# Side-chain edits in a nanobody against an L,D-TPase domain protein

The target is an L,D-TPase catalytic domain-containing protein from Betaproteobacteria, and the sequence here may cover just one domain of it.

Target sequence: MQPAPLGVTRQLLVVVAPSWGSPAGQLQRYERAGKEASWHACSAMVAVSLGRAGLAWGRGLHPLVGSGGPEKREGDGCAPAGIFAITSLFGYAPADSTFARSAKLPYQSATLDLKAIDDPASVHYNRIVDVSAVASPDWVSCEDMLRDDGRYAVGAVVGHNAEPPAAGAGSCIFLHVWERAGVPTAGCTAMALADMTAIAGWLDASAMPLLVQLPKAEYESLCAVWDLPACAA

Starting nanobody: QGQLVESGGGLVQPGGSLRLSCADAGSLFSTSTMAWYRQAPGKERELVARISSKGNTNYADFVKGRFTISRDNAKSTLYLQMNSLKPEDTAMYYCARLEIVEYFFEKYWGQGTRVTVSA

The two are predicted to dock like this:
Amino acid sequence: MQPAPLGVTRQLLVVVAPSWGSPAGQLQRYERAGKEASWHACSAMVAVSLGRAGLAWGRGLHPLVGSGGPEKREGDGCAPAGIFAITSLFGYAPADSTFARSAKLPYQSATLDLKAIDDPASVHYNRIVDVSAVASPDWVSCEDMLRDDGRYAVGAVVGHNAEPPAAGAGSCIFLHVWERAGVPTAGCTAMALADMTAIAGWLDASAMPLLVQLPKAEYESLCAVWDLPACAA
Amino acid sequence: QGQLVESGGGLVQPGGSLRLSCADAGSLFSTSTMAWYRQAPGKERELVARISSKGNTNYADFVKGRFTISRDNAKSTLYLQMNSLKPEDTAMYYCARLEIVEYFFEKYWGQGTRVTVSA
């Protein structure tokens, strides 16, 4: 465990919800030149949808703190609270598109073969896999990354419960496009297409991008300890 | 760019079979994901099945095992073989071509063909 959970990251997505039970929040992007530099806001605040049951503590890079609040479980309808790596992008744009070629995180184009594995009994649990490349599929449930709607047109993988995954602690958590403003998710963080597209183009593996997602009270109490941006005086 | 024209609908008894066809007059068929949707009276249009340009298929839970989607790229024609039909399958059936424009996708719809399953 690190005493400075943001480490050397230079890109931060900050999502703040009014309370643990809020299905909505605000997102803002921050940059810094390095670990010793101050955070600068590099976007306006934009609206996001959270889980229909709000937020619950996820399994991420953050240390355990005795602050209360629910712990995330599979199927609980909560988006994860805490600090998480943002590791890869996905979307409907073809692998040879301008968007995919200019991406600064690893990008997977969603085909009918691209699945997110949410079966906790699978060795692929909490992974996005191309099923044509898997010799012996061992799951009985998964999500299609090529949806029937635009929700996964552009998205990013949030590192909740990723290394190692604990069965039942929740899986397949993304940033993605909302159904529409005001519609909560089952546990992802969702926003307007234009906002998600801007984030996807901005995310850069060399900056080690992170998500911080918290209720407002917890953000304020942890702001100095976690070296978060825009702490109240 | 072209029109999608469905055919093969009609009246059929429960337990019966129909084969729907969709001819694509445009040039995008062989490289596009194709789909069948349906819309029952008073309901929203819902996905029935999809097939990629490489032949990989995906079915809605309610039709798995009874319907088979297929394509003939040489004829630019999409098919839906519907077996063991139930009254609940009564709907207008639409062919769709899924087109990806950068990081969006859009559906181009046919006019539809009516399927009625009744005793």

The site is mostly loops, which carry the target's acidic Asp113, Asp144, Asp148 and Asp149 alongside Tyr92, Leu112 and Leu146. Helices contribute Phe99, Leu193 and Thr197, and strands add Lys115 and Val154.

All structures and changes in binding described here come from computation, not experiment. Residues are numbered sequentially along each chain, without an antibody scheme. Each mutant is compared with the baseline, meaning the best design up to that point.

## Phe105 to Ser

Replacing Phe105 in the nanobody's CDR3 with Ser is predicted to be damaging. The ring rests against the target's Tyr92, Asp148 and Asp149, whereas the mutant cannot be placed reliably on the target. Serine probably offers too little nonpolar surface here. The starting design remains the baseline.

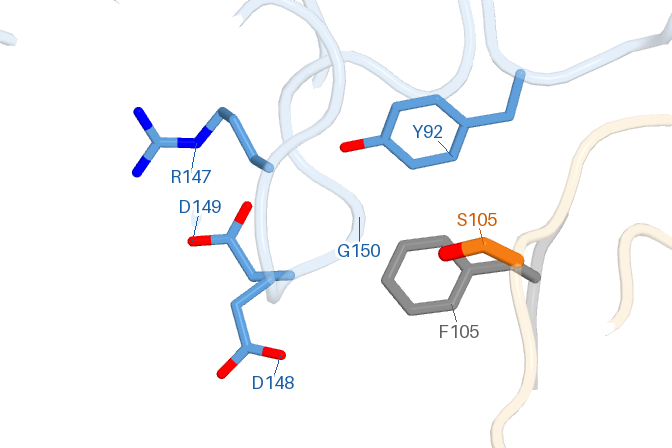
Phe105 to Ser, with the old side chain in gray, the new one in orange and target residues, including Tyr92, Asp148 and Asp149, in blue. Throughout, dashed lines are the polar contacts of just the one model drawn; the description keeps to bonds found in a majority of the models.

## Tyr103 to Phe

The mutant with CDR3 Tyr103 changed to Phe ranks higher and becomes the baseline. Tyrosine lies against the target's Phe99, Val154, Leu193 and Thr197, and phenylalanine keeps Phe99 and Thr197.

Since no contact is added, the contacts alone do not explain the gain. One plausible reason is that this patch is largely nonpolar, and burying a hydroxyl without a hydrogen-bond partner is costly.

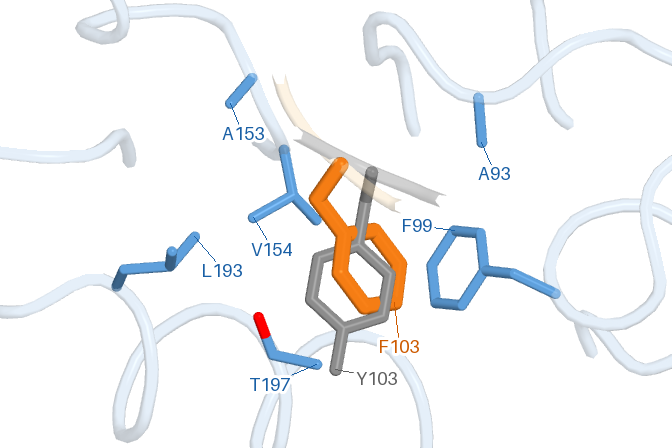
Tyr103 to Phe, shown with target Phe99, Val154, Leu193 and Thr197.

## Phe103 to Trp

Enlarging the new Phe103 to Trp makes the nanobody less likely to bind, by the model. Phenylalanine meets the target's Phe99 and Thr197, but the tryptophan mutant has no dependable pose to compare. The patch may suit a plain phenyl ring better than a larger side chain with a polar group, which describes both Tyr and Trp. Phe103 stays.

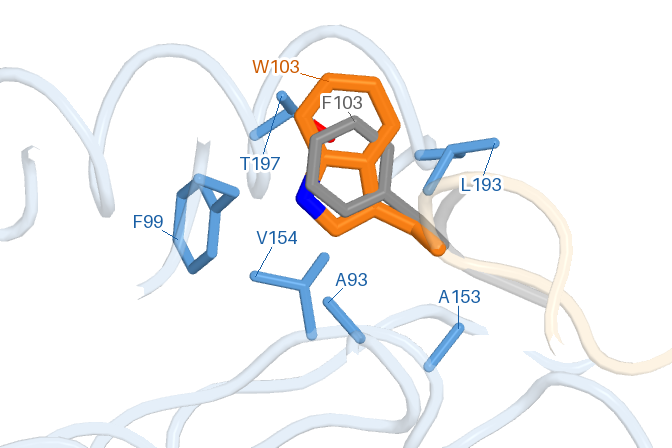
Phe103 to Trp among target Ala93, Phe99, Ala153, Val154, Leu193 and Thr197.

## Arg50 to Asn

Changing Arg50 in CDR2 to Asn is expected to reduce affinity sharply. Arginine leans on the target's Leu112, forms a salt bridge with Asp144 and hydrogen-bonds to the backbone of Leu146. The mutant's placement is uncertain, but short, neutral asparagine presumably cannot cover the same ground. The edit is dropped.

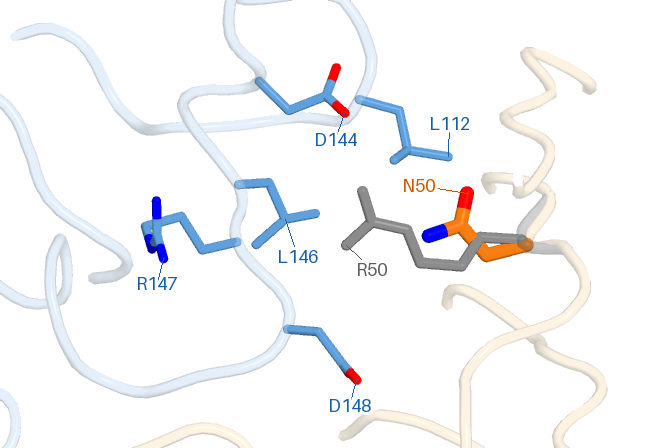
Arg50 to Asn, with the mutant laid onto the baseline's pose beside target Leu112, Asp144 and Leu146.

## Lys107 to Tyr

Swapping CDR3 Lys107 for Tyr is predicted to be tolerated, with about the same rank. Lysine makes a salt bridge with the target's Asp148 and a hydrogen bond to its backbone, while tyrosine finds no lasting partner. The nanobody's Tyr37 also loses its hydrogen bond and packing with Asp148, and its Arg50 loses the salt bridge to target Asp144.

The contacts do not explain why these losses cost so little. The baseline keeps Lys107.

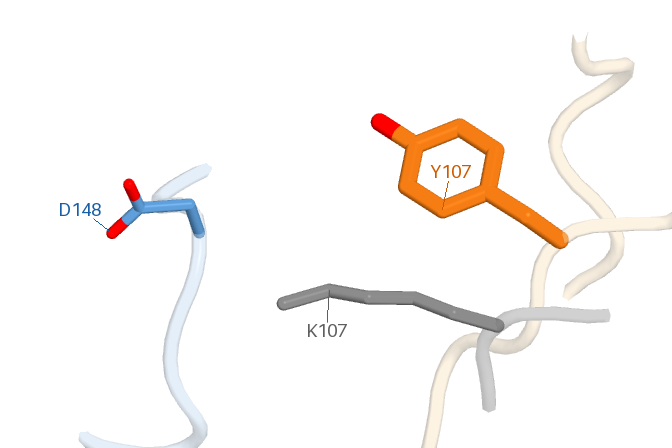
Lys107 to Tyr beside target Asp148.

## Phe105 to Ile

Editing Phe105 to Ile is expected to enhance affinity, and the edit is carried forward. In the current baseline, the ring spreads across the target's Tyr92, Leu146, Arg147, Asp148 and Asp149. Isoleucine keeps only Tyr92 and Leu146, while the nanobody's Phe103 picks up target Ala93 and Val154.

Taken with the serine mutant, this suggests that the position needs hydrophobic bulk but not a ring. A compact side chain may also let CDR3 settle more closely.

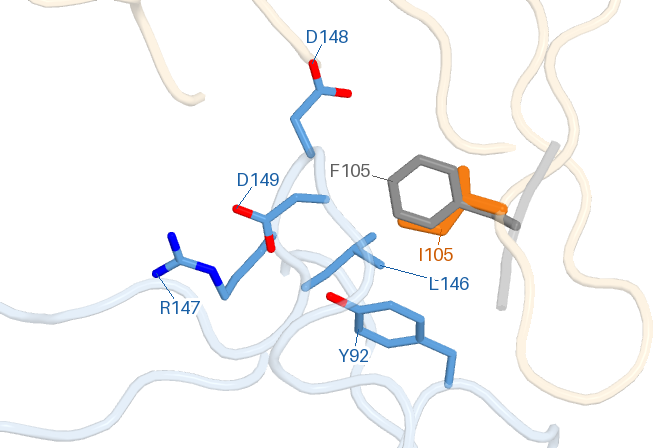
Phe105 to Ile, shown with target Tyr92, Leu146, Arg147, Asp148 and Asp149.

## Arg50 to Trp

With Arg50 changed to Trp, the nanobody ranks lower. Arginine here touches the target's Leu112 and hydrogen-bonds to the Leu146 backbone. Tryptophan covers Leu112, Leu146, Arg147 and Asp148 but loses that bond, and the nanobody's Phe103 trades target Ala93 for Leu193. Broader packing apparently does not make up for arginine's polar interactions, so Arg50 stays.

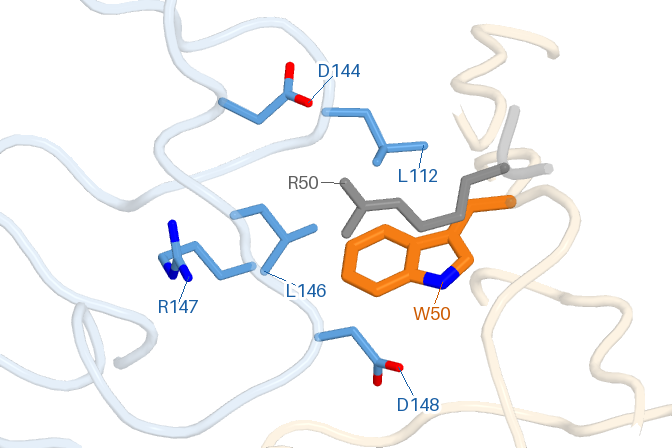
Arg50 to Trp near target Leu112, Asp144, Leu146, Arg147 and Asp148.

## Glu102 to Asp

Shortening CDR3 Glu102 to Asp leaves the rank essentially unchanged. Glutamate only grazes the target's Tyr92, Ala93 and Pro94, and aspartate brushes Tyr92 and Ala93. The nanobody's Lys107 gains a hydrogen bond to the backbone of target Asp148, without evident benefit. A neutral result seems reasonable for a peripheral side chain that keeps its charge. Glu102 is retained.

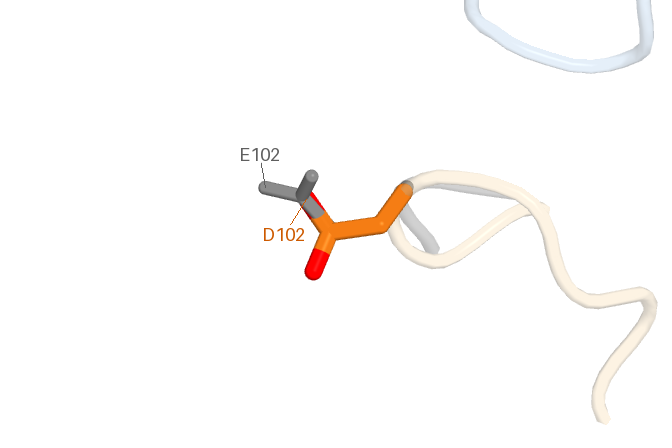
Glu102 to Asp, with no target residue close enough to be drawn.

## Asn56 to Ser

In CDR2, Asn56 to Ser is predicted to be advantageous, and this mutant becomes the baseline. Both side chains hydrogen-bond to the target's Asp113, so the contacts offer no clear cause. Serine may make the same bond with less bulk to accommodate and less flexibility to give up.

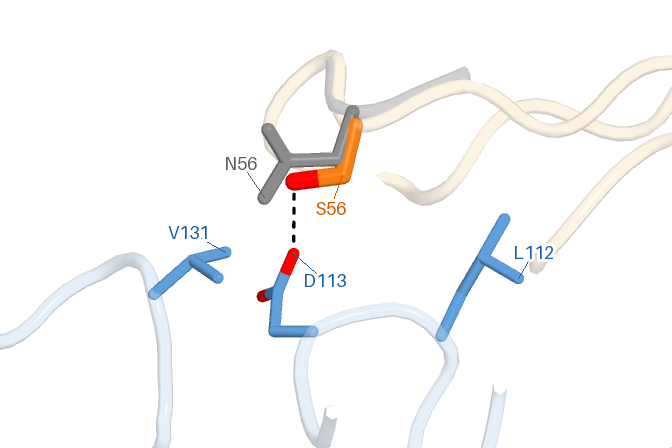
Asn56 to Ser beside target Leu112, Asp113 and Val131.

## Phe104 to Tyr

The mutant carrying Phe104 to Tyr in CDR3 ranks about level with the baseline. Either ring sits against the target's Leu193. Unlike at neighboring position 103, a hydroxyl seems harmless here, perhaps because it can stay in water. Phe104 is kept.

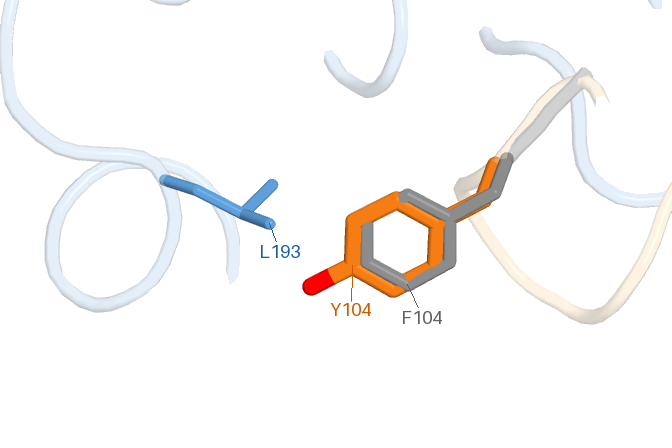
Phe104 to Tyr next to target Leu193.

## Thr33 to Ile

Changing Thr33 in CDR1 to Ile makes binding more likely, by the model, and the edit joins the baseline. Threonine rests against the target's Leu112, whereas isoleucine makes only light contact with Leu112 and Leu146. The nanobody's Lys107 also gains a hydrogen bond to the backbone of target Asp148.

That bond appears in the neutral Asp102 mutant too, so it is a weak explanation. A nonpolar side chain may simply suit the neighboring leucines better, though the contacts do not settle it.

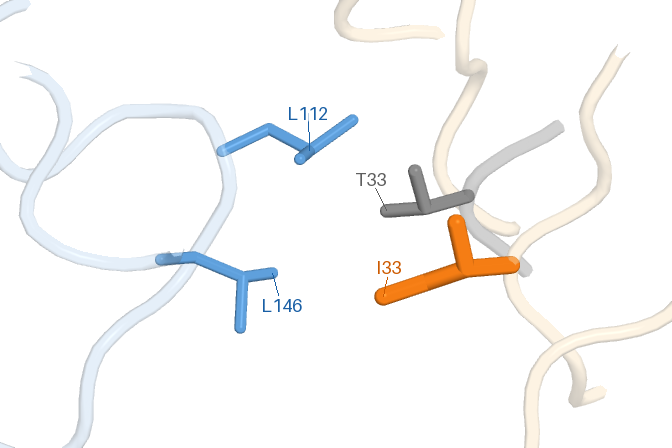
Thr33 to Ile, shown with target Leu112 and Leu146.

## Arg50 to Tyr

Arg50 to Tyr is predicted to be severely damaging. Arginine now hydrogen-bonds to the target backbone at both Leu146 and Arg147 while touching Leu112. Tyrosine keeps the Leu112 contact and the Arg147 bond but loses the Leu146 bond, and the nanobody's Ile100 loses contact with target Pro94.

Asn, Trp and Tyr all lack arginine's positive charge and its flexible reach with several hydrogen-bond donors. That combination probably matters beside this acidic loop. The baseline is unchanged.

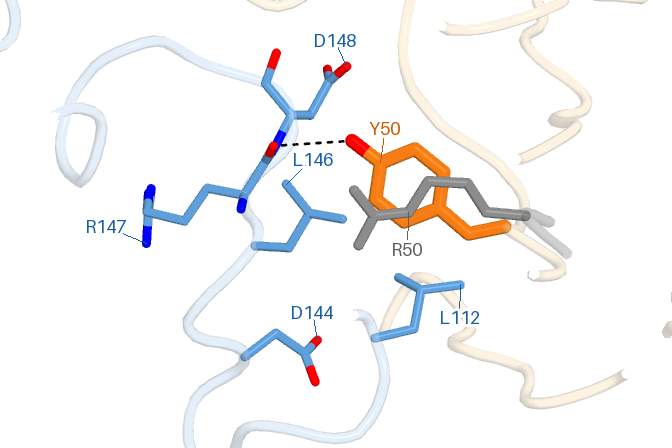
Arg50 to Tyr near target Leu112, Asp144, Leu146 and Arg147.

## Asn58 to Ser

Trimming CDR2 Asn58 to Ser has little effect on predicted binding. Serine keeps the hydrogen bond to the target's Asp144 but gives up contact with Leu112. Elsewhere in the nanobody, Arg50 gains a salt bridge to target Asp144, Ile105 reaches target Asp148, and Ile100 loses target Pro94. These shifts may roughly cancel, and Asn58 stays.

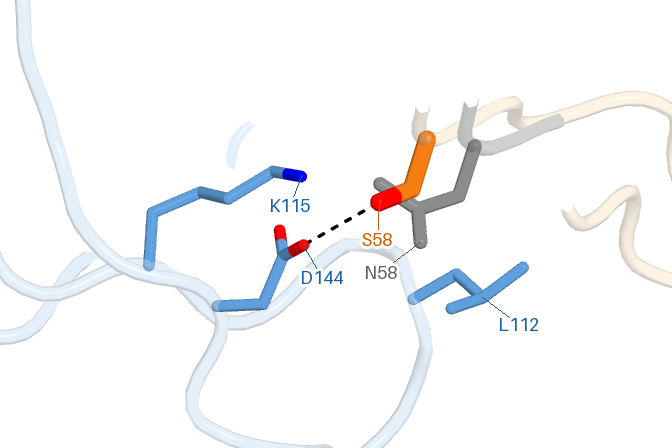
Asn58 to Ser beside target Leu112, Lys115 and Asp144.

## Ile105 to Gln

Replacing Ile105 with Gln gives a mutant that ranks lower. Glutamine still meets the target's Tyr92 and Leu146, and even adds a hydrogen bond to the Arg147 backbone. That bond probably fails to repay the cost of pulling an amide out of water, which fits the poor showing of polar serine here. Ile105 remains.

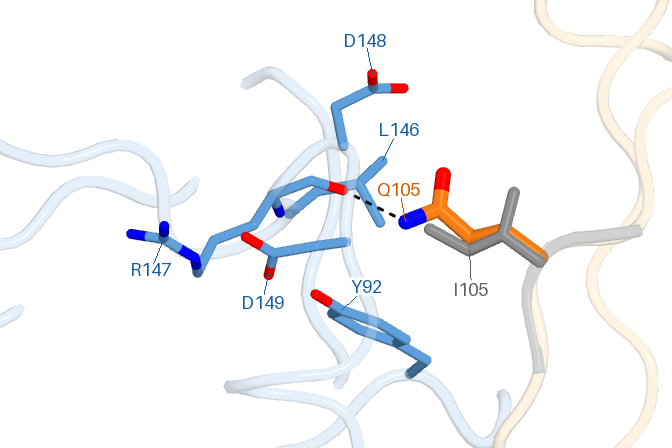
Ile105 to Gln, shown with target Tyr92, Leu146 and Arg147.

## Ser56 to Trp

Changing Ser56 to Trp is expected to reduce affinity. The hydrogen bond to the target's Asp113 gives way to packing against Asp113, Val131 and Ser132, and the nanobody's Ile100 loses target Pro94. A carboxylate is likely better served by a small polar partner than by a bulky ring. The baseline keeps Ser56.

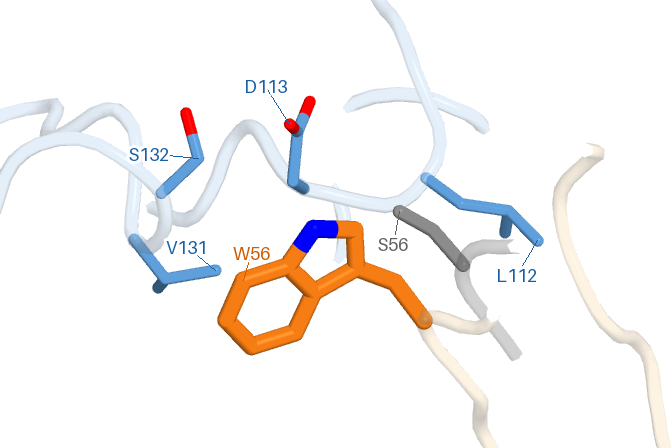
Ser56 to Trp near target Leu112, Asp113, Val131 and Ser132.

## The design with Ile33, Ser56, Phe103 and Ile105

The best design overall combines Thr33 to Ile, Asn56 to Ser, Tyr103 to Phe and Phe105 to Ile. It ranks far higher than the start, and its interface is modelled with confidence.

Final nanobody: QGQLVESGGGLVQPGGSLRLSCADAGSLFSTSIMAWYRQAPGKERELVARISSKGSTNYADFVKGRFTISRDNAKSTLYLQMNSLKPEDTAMYYCARLEIVEFFIEKYWGQGTRVTVSA

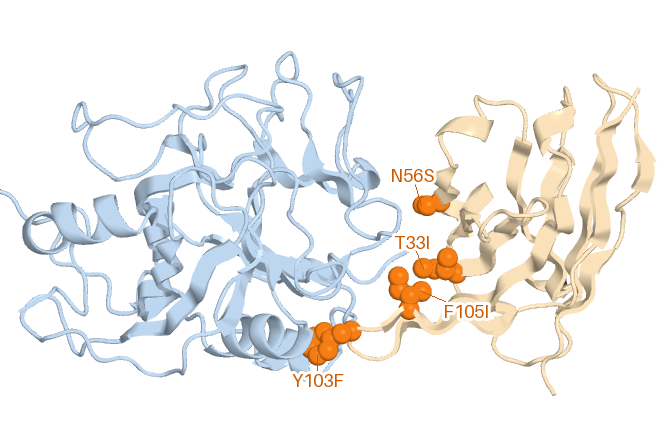
The whole final complex, with the target in pale blue, the nanobody in pale orange and the side chains that differ from the start as orange spheres.

## What this target wants from a binder

The predictions favor nonpolar CDR3 side chains of moderate size. Phe at 103 suits the target patch of Phe99, Ala153, Val154, Leu193 and Thr197, and Ile at 105 suits target Tyr92 and Leu146. In CDR1, Ile is preferred to Thr at 33.

In CDR2, they favor Arg at 50, bonded to the target backbone at Leu146 and Arg147, and a small hydrogen-bonding residue at 56 facing target Asp113. Nanobody positions 58, 102, 104 and 107 each tolerate the one alternative tried.

The predictions argue against replacing Arg50, placing Trp at 56 or 103, or making 105 polar. They also caution against judging an edit by added contacts, since Trp50 and Gln105 both make new ones and still rank lower.